# Mutating a minibinder against an alpha/beta hydrolase from Stackebrandtia

The target was an alpha/beta hydrolase from Stackebrandtia.

Target sequence: MSMRRIVSIPGMNFGPHQPLLFLVRLAAKARNLPCDALTWEDDPASPGGSDELCSGWVNDRVGTRLAELPDEPVLLAGKSLGSYASVIAAERDLPAIWFTPLLGSSIITAALAKASAPMLLIGGTGDSTWDSDVARRLSPHVLEIPDADHGLVVPDRPLADYGATLGRVGTAVEDFLDRLS

Starting binder: VSKEMREKMENDDDLWLNLMLKAMGYPVDVDAVAKKHGITRDEFMEMASAAEDWLLDIVNNSDKY

In silico complex, binder last:
């Protein structure tokens, strides 16, 4: 069953126009897939400070958006805080792309471990929320950017180096989407 | 950039891609892109400068993203 739509879930300060989720939207457009992007910038409520509160906050909003969309196969693409949507992905057997997933969360890692649909995990070895061994145990599809931080940026490098990193991310996203088609 | 220009940047994926490419130093046919999107060359360059500032903020402040 081929996916018919992508839903992107941002991080707290990370909108759908920022490069990682934007690359997913471009890859979707090239494949004639609608991409529906959630945003947090205008949301008056903030997520709580606990694993449980963050999970509830994110998944209530993702669940509401999914209920408003056609009942079609969906891929979820989430960044950082947005990786709490792994709970819904696991419950509904949805393929997913997770950028800088919060692997310190027991809720997220339990959801990722339970997932049976394919998932792509993308993270940096300089990101304290990323664990290389955990990620590779969770999925055969892992892109790891050496020394990159939570923004997938290698610190103290020219802007062109960030462009090269985005090229690697875009290739991984396209290859993953093509594997599912 | 004006609110109107920012909204145009955010709601047109082709324009936004070209602005990011220009900001990152890739070759972009500025006159052709500006004509396609109904803006002046100067407006495109102002938008590209804003995109560059935004990318530099991400690169220099990536721990908050």
């Amino acid at each position: 069953m081929s996916m018919r739509r992508i839903v992107s879930i941002p991080g707290m300060n990370f909108g759908p126009h920022q490069p990682l989720l934007f690359l997913v939207r471009l890859a979707a457009k090239a494949r004639n897939l609608p991409c529906d992007a959630l945003t947090w910038e205008d949301d008056p409520a903030s997520p709580g400070g606990s694993d449980e509160l963050c999970s509830g906050w994110v998944n209530d909003r993702v669940g509401t958006r999914l209920a408003e969309l056609p009942d079609e196969p969906v891929l979820l693409a989430g960044k950082s805080l947005g990786s709490y949507a792994s709970v819904i992905a696991a419950e509904r057997d949805l393929p997913a792309i997770w950028f800088t997933p919060l692997l310190g969360s027991s809720i997220i890692t339990a959801a990722l471990a339970k997932a049976s649909a394919p998932m792509l995990l993308i993270g940096g070895t300089g990101d304290s929320t990323w664990d290389s061994d955990v990620a590779r145990r969770l999925s055969p599809h892992v892109l790891e950017i050496p020394d990159a931080d939570h923004g997938l940026v290698v610190p103290d490098r020219p802007l062109a180096d960030y462009g090269a990193t985005l090229g690697r991310v875009g290739t991984a996203v396209e290859d993953f989407l093509d594997r599912l088609s | 950039v004006s609110k109107e220009m920012r909204e145009k940047m955010e709601n047109d994926d082709d324009l936004w891609l070209n602005l990011m490419l220009k900001a990152m130093g890739y070759p972009v046919d500025v006159d052709a892109v500006a004509k396609k999107h109904g803006i002046t060359r100067d407006e495109f360059m102002e938008m590209a400068s804003a995109a560059e500032d935004w990318l530099l903020d991400i690169v220099n402040n990536s721990d908050k993203y």

All structures and effects described here came from computer predictions of the complex, not from measurements.

## Along the binder's helices

The first mutant was E10Y+V59I, in helices 1 and 4. The starting binder could not be placed reliably on the target, so neither Glu10 nor Val59 had known partners. Predicted binding after E10Y+V59I was about the same. An added aromatic ring and a slightly larger branched side chain left the placement unresolved, and the starting sequence remained the working design.

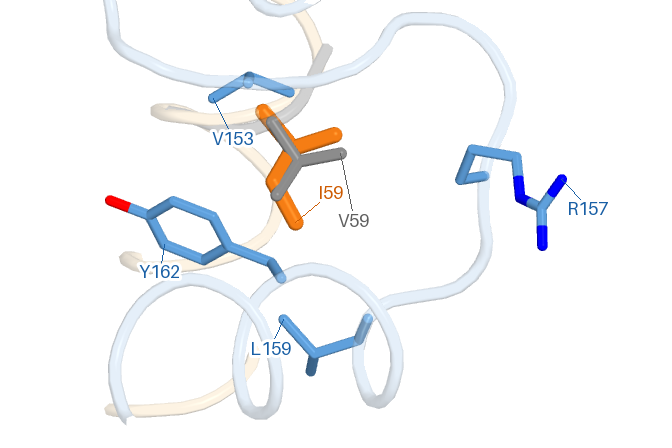
V59I with target Val153, Arg157, Leu159 and Tyr162, showing the old side chain in gray, the new one in orange and target residues in blue. Only one of the repeated predictions is pictured each time, with dashes for its possible hydrogen bonds; the discussion ignores those that don't recur across predictions.

D13E+L55M changed Asp13 in helix 2 and Leu55 in helix 4, both without assignable contacts. Following these mutations, the binder was expected to hold the target about as tightly as the working design did. Its position stayed uncertain, perhaps because both swaps preserved the existing chemistry. Neither was kept.

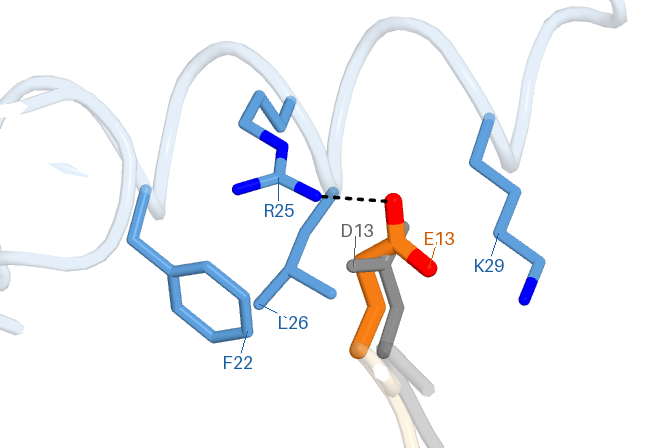
D13E with target Phe22, Arg25, Leu26 and Lys29.

Next came A23Y in helix 2, where Ala23 had no established partner. The computed outcome was a decline in binding, and the mutation was dropped. No trustworthy pose emerged to explain this, though a bulky ring in place of a methyl group may have crowded the binder's own fold.

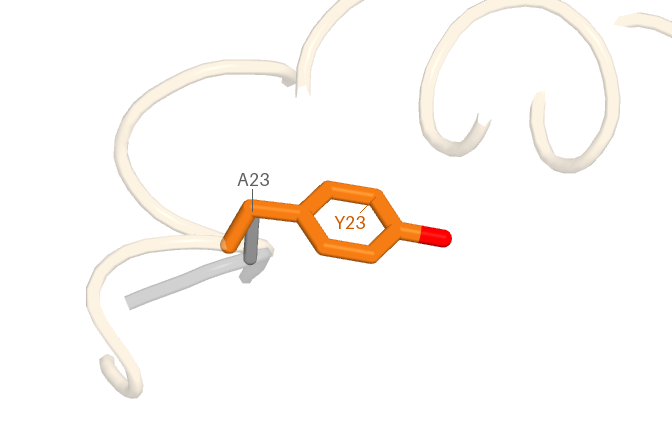
A23Y, with no target residue close enough to be drawn.

E52A+L55R replaced Glu52 and Leu55 in helix 4, whose contacts were likewise unknown. In this variant, modelled recognition of the target was poorer, and it was discarded. Again no docking arrangement was convincing. Putting a charge in place of a hydrophobic leucine was a plausible cost, but the two mutations could not be separated.

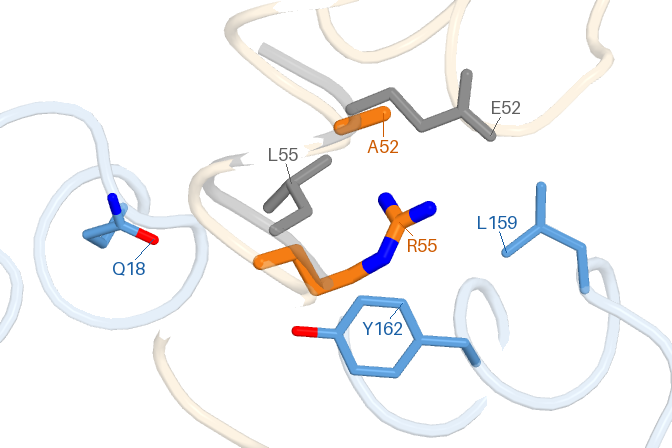
E52A+L55R with target Gln18, Leu159 and Tyr162, the old binder overlaid on the new pose.

## The C-terminal tail

Y65F removed the hydroxyl from the binder's terminal Tyr65, which had no defined site on the target. Carrying Y65F, the binder was predicted to bind like the working design. Phe65 grazed target Asn13, Phe14, Gln18, Lys79, Ser80 and His150, probably too lightly to anchor a chain end. Tyrosine stayed.

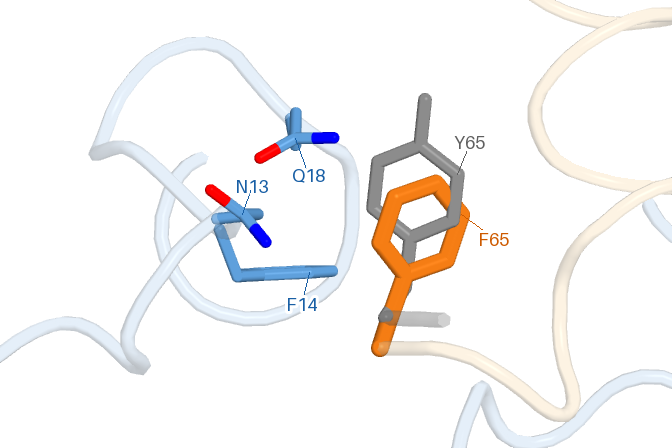
Y65F with target Asn13, Phe14 and Gln18.

S62Q lengthened Ser62, another tail residue with no known partner. Relative to the working design, it made the modelled interaction neither stronger nor weaker. The longer polar side chain brought no settled pose and was not retained.

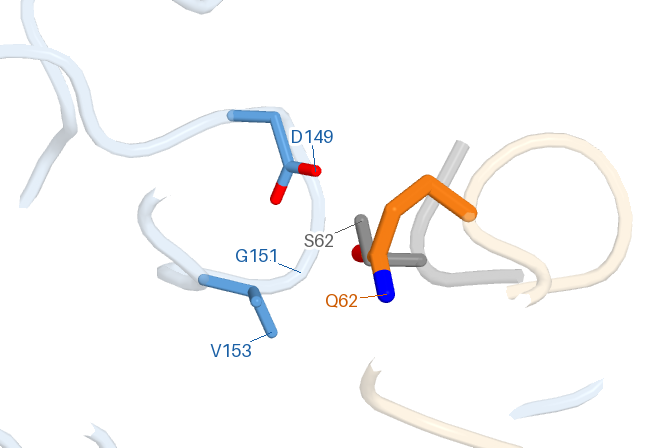
S62Q with target Asp149, Gly151 and Val153.

D63R reversed the charge of neighbouring Asp63, whose surroundings were also undefined. Computed binding after D63R was essentially unchanged. Arg63 only brushed target Asp149: the charges were complementary, but apparently never formed a steady salt bridge. The working design kept Asp63.

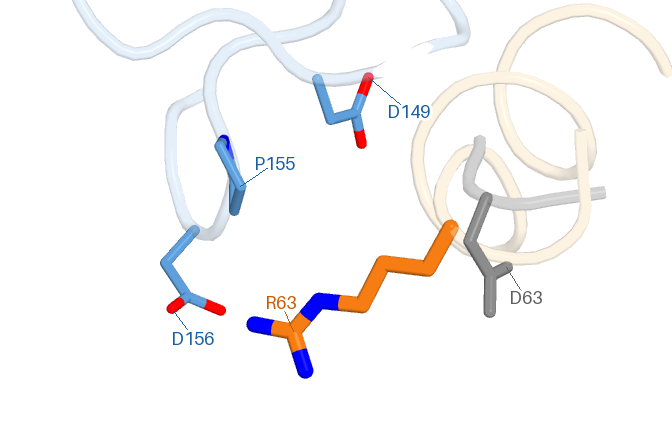
D63R with target Asp149, Pro155 and Asp156.

## Side chains on helices 2 and 4

D14T neutralised Asp14 in helix 2, a residue with no dependable contacts. Following D14T, the binder was expected to bind about as tightly as before. Thr14 made only glancing contact with target Lys29, suggesting a position at the rim of the interface. The mutation was left behind.

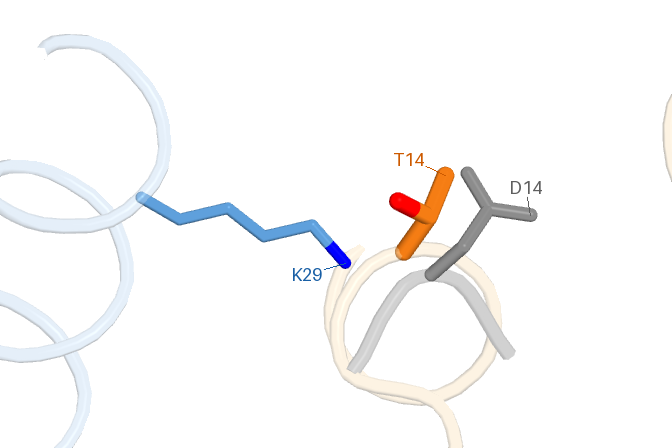
D14T with target Lys29.

W16Q+V59Q put polar amides in place of Trp16 in helix 2 and Val59 in helix 4, neither of which had been located on the target. The predicted outcome was no real change in binding. Gln16 hydrogen-bonded to the target's His17 backbone and to Arg25, and lay against Phe22. Gln59 rested on target Val153 and Leu159 and hydrogen-bonded to the Arg157 backbone. These bonds may only have offset the loss of hydrophobic surface, and the pair was not adopted.

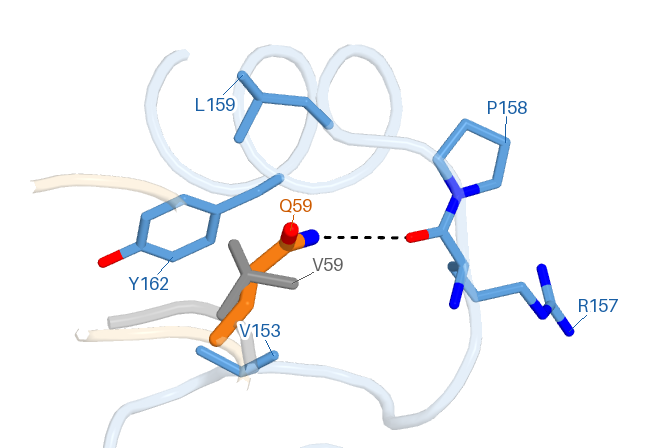
V59Q with target Val153, Arg157, Pro158, Leu159 and Tyr162.

E52K reversed the charge of Glu52 in helix 4, which had no identifiable partner. In the E52K variant, predicted recognition of the target was far better, and it became the working design. The binder now had a defined pose, with Lys52 against target Leu159.

Lysine's long hydrocarbon stem suited a leucine neighbour, but that contact alone hardly explained so large a gain. The reversal may also have eased repulsion, within this acidic binder or with the target. Alanine had removed the same negative charge without benefit, although L55R could have masked its effect.

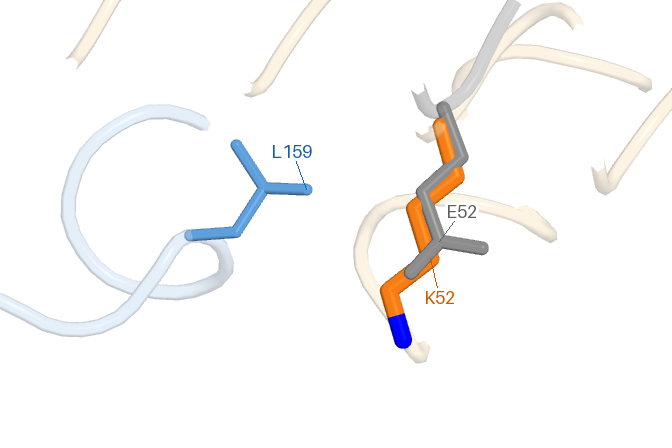
E52K with target Leu159.

## Around target Asp149, Leu159 and Phe22

L55E+S62Y changed two contacting residues. Binder Leu55 had leaned on target Leu159, while Ser62 had hydrogen-bonded to target Asp149 and touched Val153. Carrying both mutations, the binder was predicted to bind far worse than the working design, and they were rejected.

The defined pose vanished. Glutamate probably suited the leucine surface poorly, and tyrosine may have been too large for serine's niche. Both mutants with a charge at position 55 had fared worse in the models, whereas the one with methionine had not, but each carried a second mutation.

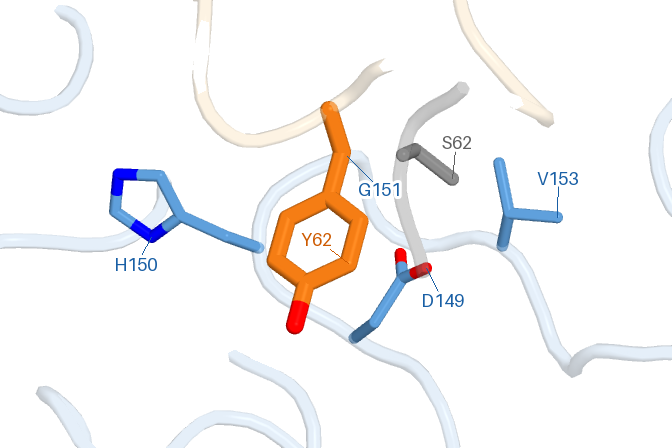
S62Y with target Asp149, His150, Gly151 and Val153.

D13G+Y65F altered helix 2 and the tail. Binder Asp13 had contacted target Phe22 and formed a salt bridge with Arg25, while Tyr65 had skimmed target Asn13 and His150. Relative to the working design, the pair made the computed interaction weaker, and it was not kept.

Gly13 only grazed target Leu26. Phe65 settled against target Asn13 and Phe14, its backbone hydrogen-bonding to Lys79 and His150. Binder Trp16 gained contacts with target Pro19 and Leu26, and binder Leu55 with Tyr162, but binder Leu17 and Met20 both left target Phe22. Glycine was the likelier culprit, since it removed the salt bridge and tends to destabilise helices. Y65F alone had been neutral, though only in the starting sequence.

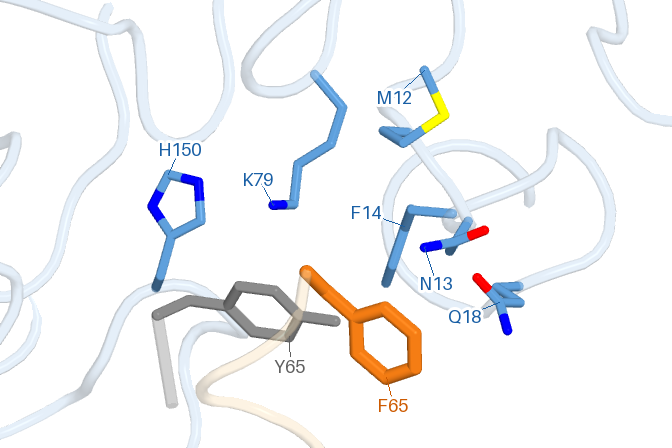
Y65F with target Met12, Asn13, Phe14, Gln18, Lys79 and His150, the old binder overlaid on the new pose.

W16N+Y26I replaced two binder aromatics. Trp16 had rested on target Phe22. Tyr26, in the loop after helix 2, had lain over target Gly163 and hydrogen-bonded to the backbone of Ala160 and Ala164. Predicted binding after W16N+Y26I was far weaker, so both aromatics stayed.

Asn16 still touched target Phe22 and hydrogen-bonded to the His17 backbone, but Ile26 had no lasting contact. Binder Leu56 also lost target Leu159, while binder Ile58 gained Tyr162. Isoleucine lacked both the flat ring that fitted over a glycine and the hydroxyl that could reach the backbone. That plausibly mattered, although shrinking Trp16 may have contributed too.

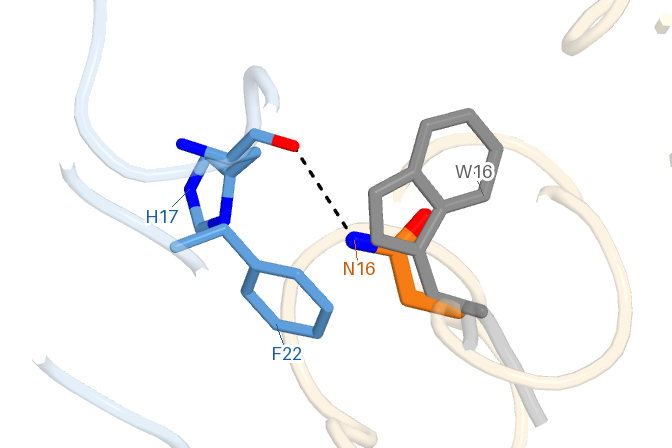
W16N with target His17 and Phe22.

## Helix 1 and helix 4

K8Q+A48V changed Lys8 in helix 1 and Ala48 in helix 4, neither in steady contact with the target. Following these mutations, the binder was expected to bind more tightly, and both entered the working design. Gln8 and Val48 also stayed off the target, but binder Met24 now lay against target Tyr162. The benefit was presumably indirect, perhaps a shift in how the binder's helices packed, and could not be assigned to either mutation.

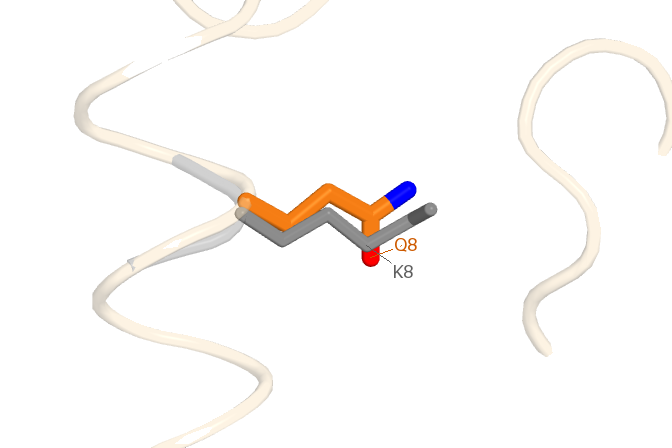
K8Q, with no target residue close enough to be drawn.

E10D+W54Y shortened one side chain and swapped an aromatic ring. Binder Glu10 had hydrogen-bonded through its backbone to target His17, and Trp54 in helix 4 had covered target His17, Gln18 and Pro19. The modelled outcome was an improvement in binding, and both mutations were kept.

Asp10 and Tyr54 each sat against target His17, and Tyr54 hydrogen-bonded to the Gln18 backbone. Binder Val59 also picked up target Leu159. A smaller ring with a hydroxyl may have suited this partly polar loop better, though Asp10 could have shared the credit.

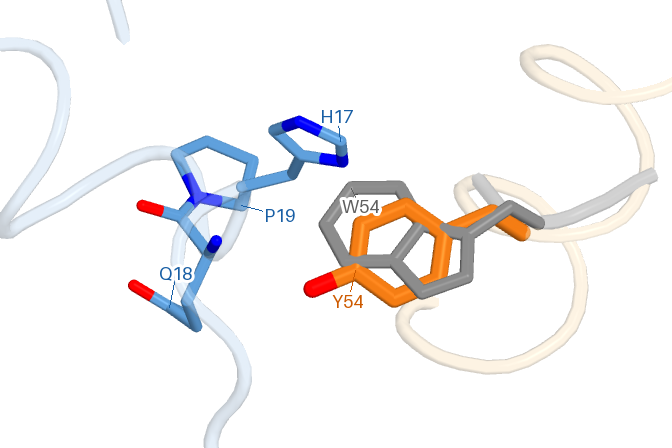
W54Y with target His17, Gln18 and Pro19.

## What the target wants from a binder

The best design combined K8Q+E10D+A48V+E52K+W54Y. It had a confidently modelled interface and was predicted to bind far better than the start.

Final binder: VSKEMREQMDNDDDLWLNLMLKAMGYPVDVDAVAKKHGITRDEFMEMVSAAKDYLLDIVNNSDKY

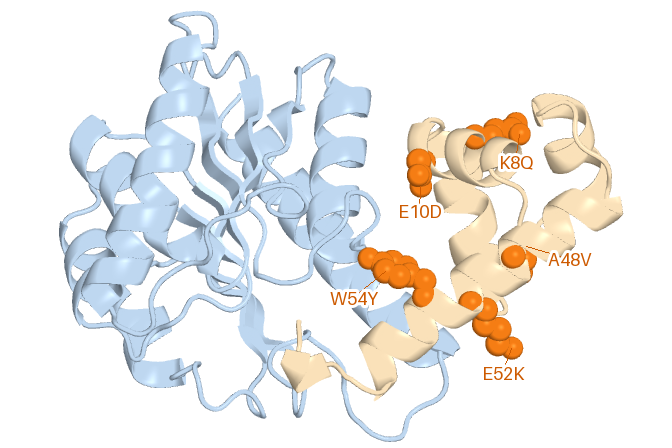
The whole final complex, with the target in pale blue, the binder in pale orange and side chains that differ from the start as orange spheres.

The predictions favored hydrophobic cover for two target helices. Binder Trp16, Leu17 and Met20 gathered around target Phe22, with Met20 and Ile58 on Pro19. Binder Met24, Leu55, Leu56 and Val59 surrounded target Leu159, with Met24 and Val59 also reaching Tyr162.

Around these patches, the models favored well-placed polar groups. They included an acid at binder position 13 for target Arg25 and Lys29, tyrosines at 26 and 54 for exposed target backbone, and a small hydrogen-bonding residue at 62 for target Asp149. The target's His17 loop was held by binder Met9, Asp10, Trp16 and Tyr54. Lysine at 52 gave the clearest single predicted gain, even though it was no longer a steady contact in the final complex.

The predictions argued against bulk at binder position 23. More tentatively, since these came in pairs, they disfavored a charge at 55, glycine at 13, a large ring at 62, and giving up the aromatics at 16 and 26 together.